# Shaping a nanobody against an Acinetobacter WYL domain protein

The surface this nanobody covers is built mainly from β-strands, with neighbouring loops and helices completing the site. It belongs to a WYL domain-containing protein from Acinetobacter. Every complex described here is a computer model, and every binding outcome is a prediction drawn from those models, not a measurement.

Target sequence: MTIQDRKQITFQYNSKLRTVQPYKLIHHHGSWYLAAVRNDQLQLRAYRLSRIGKDCQIQYHLGQFEPDIEILKQLKNEESIWFGKEKKEIVLSVQHQAAEHFEQRQLFPEQQIMKKNDDGSLIISSRIVHQDQIKSLIRFWIPHVKVISPIELQQSVESDLKSYLEI

Starting nanobody: QVQLVESGGGLVQAGGSLRLSCAASGRTSRILDMGWFRQAPGKEREFVAVVNWKNGVTDYAHSVKGRFTISRDNAKNTVYLQMNSLKPEDTAVYYCAVKVSILDETEFDYWGQGTQVTVSS

The predicted pose of the binder on its target:
Amino acid sequence: MTIQDRKQITFQYNSKLRTVQPYKLIHHHGSWYLAAVRNDQLQLRAYRLSRIGKDCQIQYHLGQFEPDIEILKQLKNEESIWFGKEKKEIVLSVQHQAAEHFEQRQLFPEQQIMKKNDDGSLIISSRIVHQDQIKSLIRFWIPHVKVISPIELQQSVESDLKSYLEI
Amino acid sequence: QVQLVESGGGLVQAGGSLRLSCAASGRTSRILDMGWFRQAPGKEREFVAVVNWKNGVTDYAHSVKGRFTISRDNAKNTVYLQMNSLKPEDTAVYYCAVKVSILDETEFDYWGQGTQVTVSS
């Protein structure tokens, strides 16, 4: 594995040549990414694995690079550096039938319990970059979890269900 | 979100100099790179210069190397472009840009409105 060997690689990415020091393969939001330091920037960058080497040769370089301790520290906190884009808050209701699961574990990204109602239901929040990040989780908990905000996410889930039921 | 405001454009005779400024505001703590691009009428936007925000490393388009200098003031969240020995072909709208995402799918994430630079013969 090139990452374990600490060897630099060159590949074409979005029509540009990139020479990088690969650090880690990261699974996030249903996709695999290479976390690597781009030589011309000396900073951590993320590359979709599916776009690397698909249409052109990956060049492997001789010699090993010395891992930067600060980059290794950044990679231990994947949630905070994974994407630089603004996260959006999602608010969900959790019916009492599922509430215990959410109280015992963090099931949604950056989950916080905002309120516990008298009937045992919960209002929770989650912070995400893209709605596809969370739709598979919402589908797993149907019918006990619904999106309160944003409404378009709940409408998207409902549209998927209608399509599945052919209505 | 990052807002970018350019200033310093104008009309100058060939051989002259201008200094462009671009101030960043908003969520500036995640700035990775700031740079300058330009677009002449009827042409595609082209790269001019970039500076890495943490370490100060710079890069330039070949056409401006030796004449233009990019610099930064991290305390003011401001990037500068010193343009010397200006030529009529440098005439363009100059845009400031900033990158905040580590995902290397786009080079820059936020753009300014642009400032016109016109170099007369």

Residues are numbered sequentially along each chain, not by an antibody scheme. All mutations are in the binder, and each mutant is made from the best design so far and compared with it.

## CDR3 and the strand edge

In the starting design, binder I102 rests against target L44, R45, A46 and W82, and both I102 and D104 form backbone hydrogen bonds with target A46. Binder D33, in CDR1, makes a salt bridge with target R45, while N52, in CDR2, hydrogen-bonds to target Q43.

Which word fits the predicted binding of L103F+D104W: stronger or weaker? Weaker. Binder L103 originally lies against target Y33 and F83, and D104 holds the backbone of target A46. The mutant has no reliable placement on the target. Bulky rings side by side may crowd the backbone pairing.

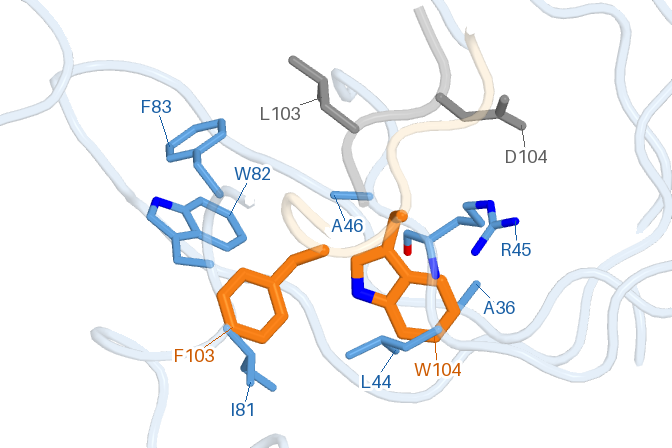
L103F+D104W laid onto the earlier pose near target A46, W82 and F83, with old side chains gray, new ones orange and target residues blue. In every panel, a dashed line is a polar contact in that particular model; the discussion ignores those that don't recur across predictions.

Does S101P+E107K gain or lose predicted affinity? It loses affinity. In CDR3, S101 only grazes target G84 and E107 has no lasting partner, so lost contacts hardly explain why the model cannot settle the mutant. Proline may constrain the loop, or lysine may be unwelcome near the target's basic residues.

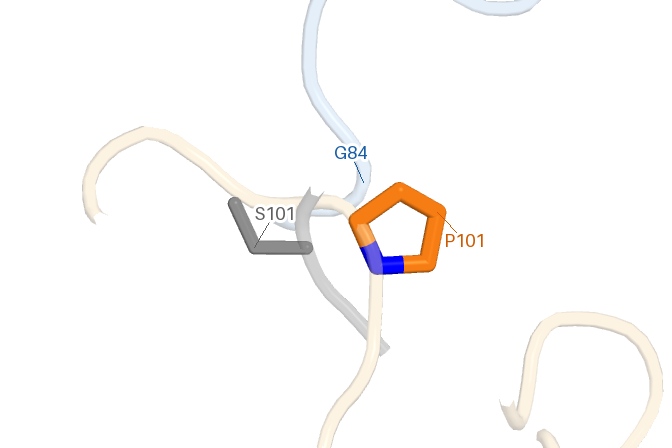
S101P laid onto the earlier pose beside target G84.

Is predicted binding better after L32E+L103F+D104L, or not? No, it is worse. CDR1 residue L32 gives up a greasy side chain that leans on target R45, while CDR3 gains bulk against target Y33 and F83 and loses its charge beside A46. No dependable pose emerges, and the blame cannot be divided.

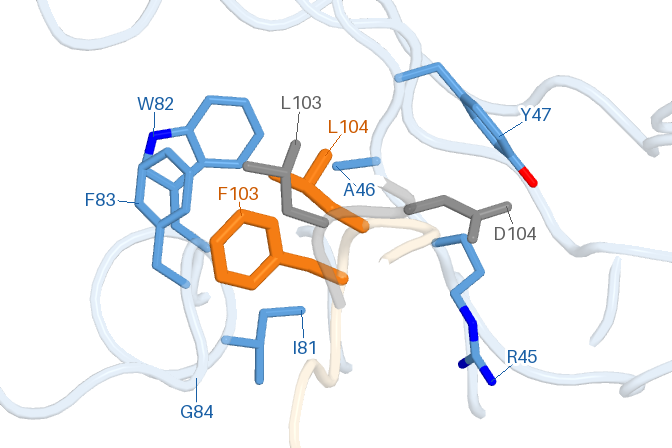
L103F+D104L laid onto the earlier pose near target R45, A46, Y47 and F83.

## CDR1 and its neighbouring loops

For R30K+L32Y+I102F, is modelled binding stronger or weaker? Weaker. In CDR1, R30 only brushes target S80 and F83, and L32 rests on R45. The mutant's placement is uncertain. Because binder I102 fits among target L44, R45, A46 and W82, a phenylalanine there may be too large.

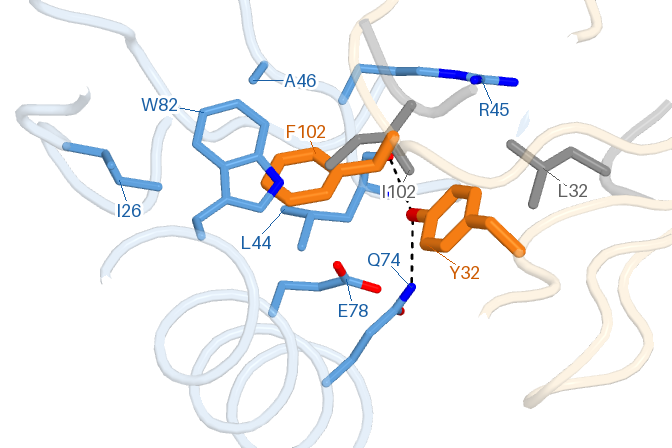
I102F+L32Y with target L44, R45, A46 and W82.

Is L32Y+N55T expected to gain or lose affinity? Neither; affinity is about conserved. Binder Y32 trades packing on target R45 for a hydrogen bond to the backbone of L44. CDR2 position 55 stays marginal, skimming target Q43 instead of Q41. Binder R27 gains a salt bridge with target E86, and I102 a backbone bond with W82, to no net benefit. Tyrosine seems tolerable at 32, which casts suspicion on the previous mutant's other changes.

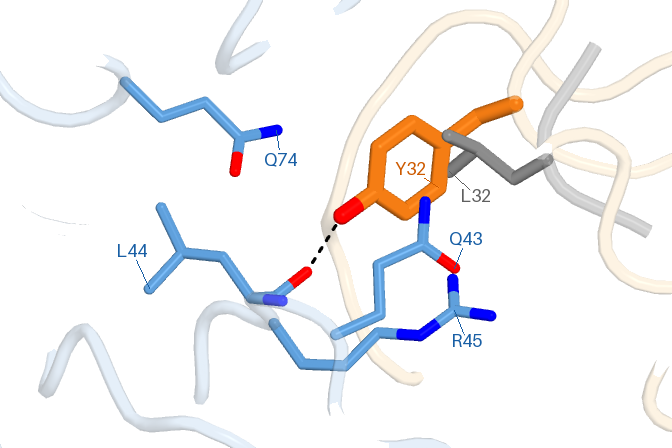
L32Y with target Q43, L44 and R45.

Does the model favor L32T+E105V, or not? It does not; binding is predicted to be worse, and the pose is unresolved. Threonine offers target R45 less surface than leucine does. CDR3 residue E105 has only a glancing contact with target Y13, so any cost of valine is not evident from the contacts.

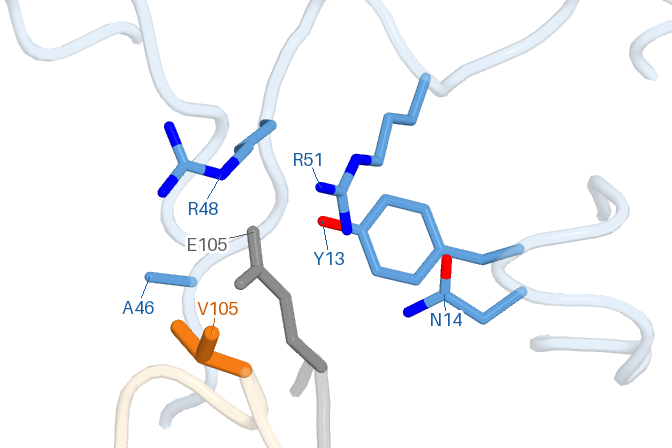
E105V laid onto the earlier pose near target Y13, N14, R48 and R51.

Stronger or weaker: what is predicted for D33N+L103I? Much stronger, and this becomes the best design so far. Binder position 33 exchanges its salt bridge with target R45 for a hydrogen bond to Q43. Binder I103 still touches target Y33 but leaves F83, and the nanobody shifts. Binder D104 now pairs with target R45, R30 rests on W82, and the L32 backbone bonds to Q43, which binder N52 releases. Neutralizing position 33 may free the arginine for CDR3, though neither mutation is tested alone.

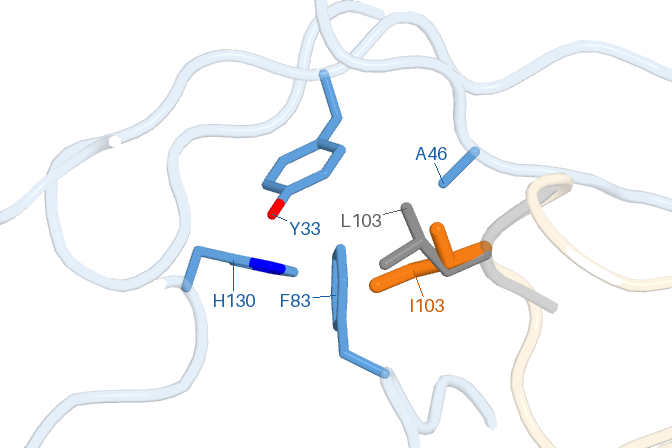
L103I with target Y33, A46 and F83.

Compared with this design, does S101M+I103V gain or lose computed affinity? It loses a great deal, and no convincing pose remains. Binder S101 sits at the fringe of target W82, where methionine may not fit. Valine also shortens the side chain that reaches target Y33.

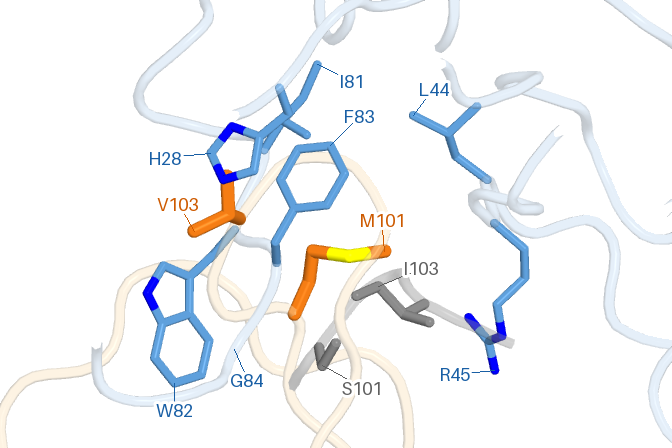
S101M+I103V laid onto the earlier pose near target I81, W82 and F83.

Is modelled binding better after L32N+N33Y+K54R, or not? No, it is far worse, with no settled placement. Before mutation, the binder's L32 backbone and N33 both bond to target Q43, while K54 in CDR2 merely skirts target E70 and Q74. A large ring in place of the small amide at 33 plausibly disrupts this polar contact.

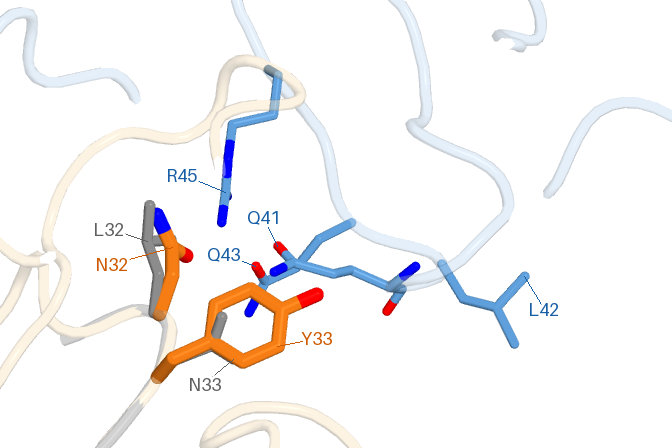
L32N+N33Y laid onto the earlier pose near target Q41, Q43 and R45.

## Around the target's arginines

Which describes the predicted binding of R27E+D104E, stronger or weaker? Weaker. CDR1 position 27 has no stable contact before or after. Binder D104 forms salt bridges with target R18, R38 and R45, and a hydrogen bond to Y47. Glutamate keeps the bridges and the backbone bond to target A46, and adds packing on Y13, but loses the Y47 bond. The pose shifts and binder R30 leaves target W82. Reach may matter here as well as charge.

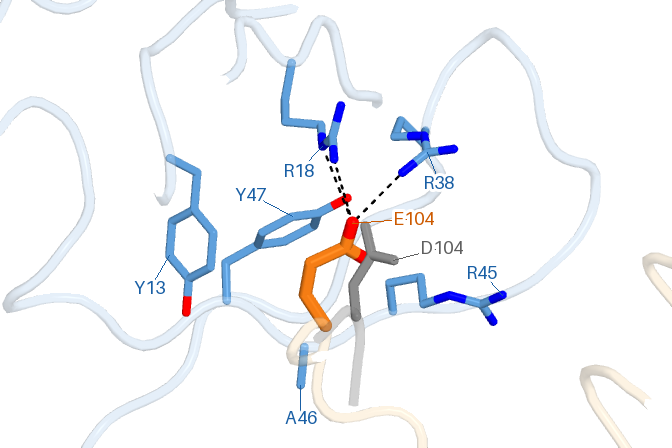
D104E with target R18, R38, R45 and Y47.

Would L32M+E107G be expected to gain or lose affinity? It loses heavily, and the model cannot place it reliably. In the best design so far, binder E107 forms salt bridges with target K16, R18 and R38, which glycine cannot do. That seems the likelier cause, since methionine could in principle keep the backbone bond from L32 to target Q43.

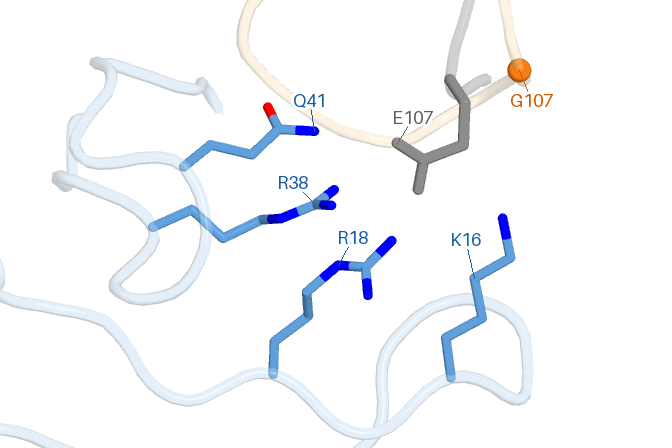
E107G laid onto the earlier pose near target K16, R18 and R38.

Does K99T+V100F+D104N improve predicted binding, or not? No, it is much worse, and the pose is indeterminate. In CDR3, K99 lies against target R45 and V100 grazes W82, so both changes could disturb the fit. Asparagine at 104 keeps aspartate's size but lacks the charge that suits target R18, R38 and R45.

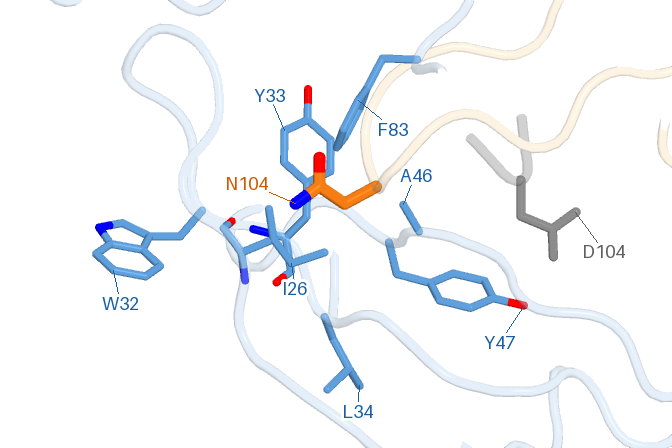
D104N laid onto the earlier pose near target Y33, A46 and Y47.

## The rim of the site

Is R27Y+E105D+Y110L modelled as stronger or weaker? Stronger, making it the best design so far. Binder Y27 rests on target E86, where arginine had no steady partner. D105 keeps the glutamate's salt bridges with target R48 and R51, and adds a hydrogen bond to Y13 and a backbone bond to N14. The shorter acid may sit more snugly. CDR3 position 110 stays clear of the target. Binder L32 gains packing on target Q43 and N52 bonds to it again, while R30 leaves W82. No single mutation can claim the gain.

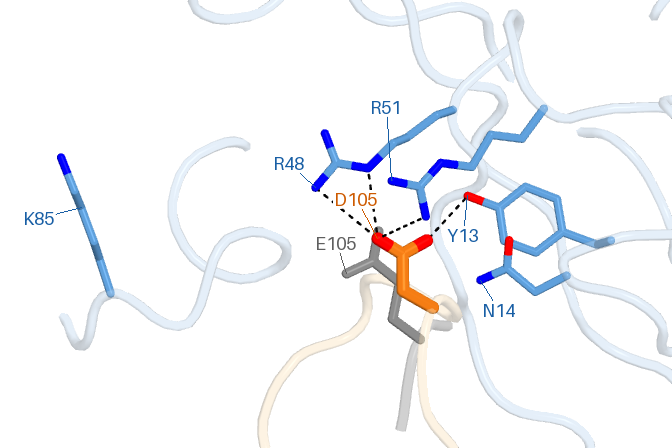
E105D with target Y13, N14, R48 and R51.

Does Y27K+N33S+K54Y gain or lose affinity in the model? It loses sharply. Lysine at 27 gives up the packing on target E86. Binder N33, by now hydrogen-bonded to target Q41, becomes a serine that only brushes Q43 and R45, perhaps because it is too short. Position 54 loses its faint contact with target Q43.

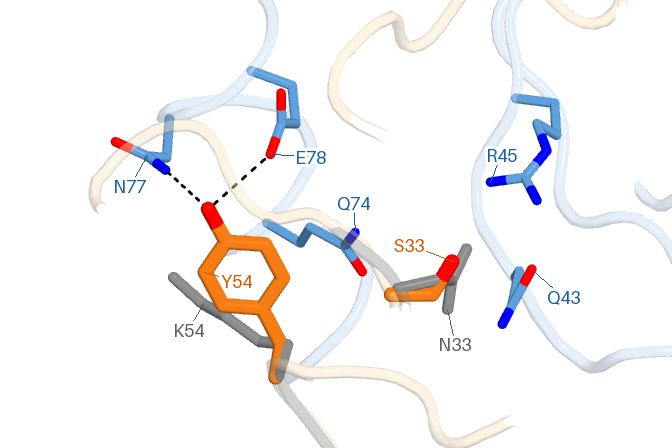
N33S+K54Y near target Q43, R45 and Q74, with the old binder laid onto the new pose.

Is binding predicted to be better after I103L+D105E+E107M, or not? No, it is far worse, with no trustworthy pose. Binder I103 lightly touches target A46, R48 and W82, and D105 engages Y13, N14, R48 and R51. Both revert to residues that earlier designs accommodate. The new element is methionine at 107, which cannot form the salt bridges with target K16, R18 and R38 and is therefore the leading suspect.

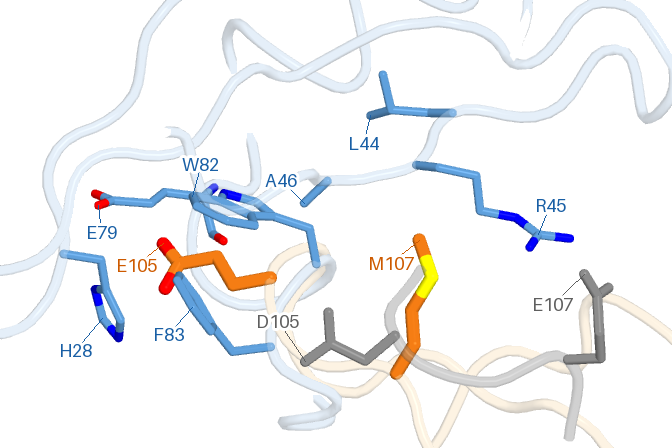
D105E+E107M laid onto the earlier pose, with target R45, A46, W82 and F83 drawn.

## What this target wants

The best design overall carries R27Y+D33N+L103I+E105D+Y110L. It is predicted to bind far better than the starting nanobody, and its modelled interface is moderately confident.

Final nanobody: QVQLVESGGGLVQAGGSLRLSCAASGYTSRILNMGWFRQAPGKEREFVAVVNWKNGVTDYAHSVKGRFTISRDNAKNTVYLQMNSLKPEDTAVYYCAVKVSIIDDTEFDLWGQGTQVTVSS

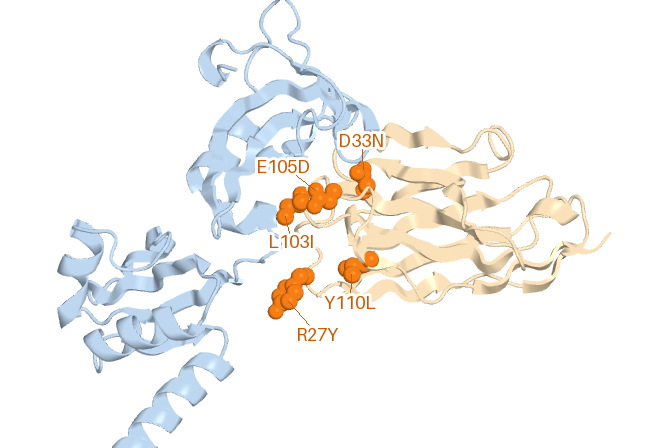
The whole final complex, with the target pale blue, the binder pale orange and side chains that differ from the start as orange spheres.

The predictions favor an acidic CDR3 facing the target's basic residues. Binder D104 serves target R18, R38, R45 and Y47; D105 serves R48, R51 and Y13; and E107 serves K16, R18 and R38. Beside them, hydrophobic I102 lies against target L44 and W82 and shares with D104 the backbone pairing to A46. Isoleucine is also the favored residue at 103.

Outside CDR3, the models favor neutral side chains: tyrosine at 27 against target E86, leucine at 32 against Q43, and asparagines at 33 and 52 for hydrogen bonds around Q41 and Q43.

They argue against removing the charge at 104 or 107, lengthening the acid at 104, putting aromatic rings at 102 to 104, or replacing N33 with a much larger or smaller residue. Since every mutant combines mutations, these preferences are inferences from groups of changes.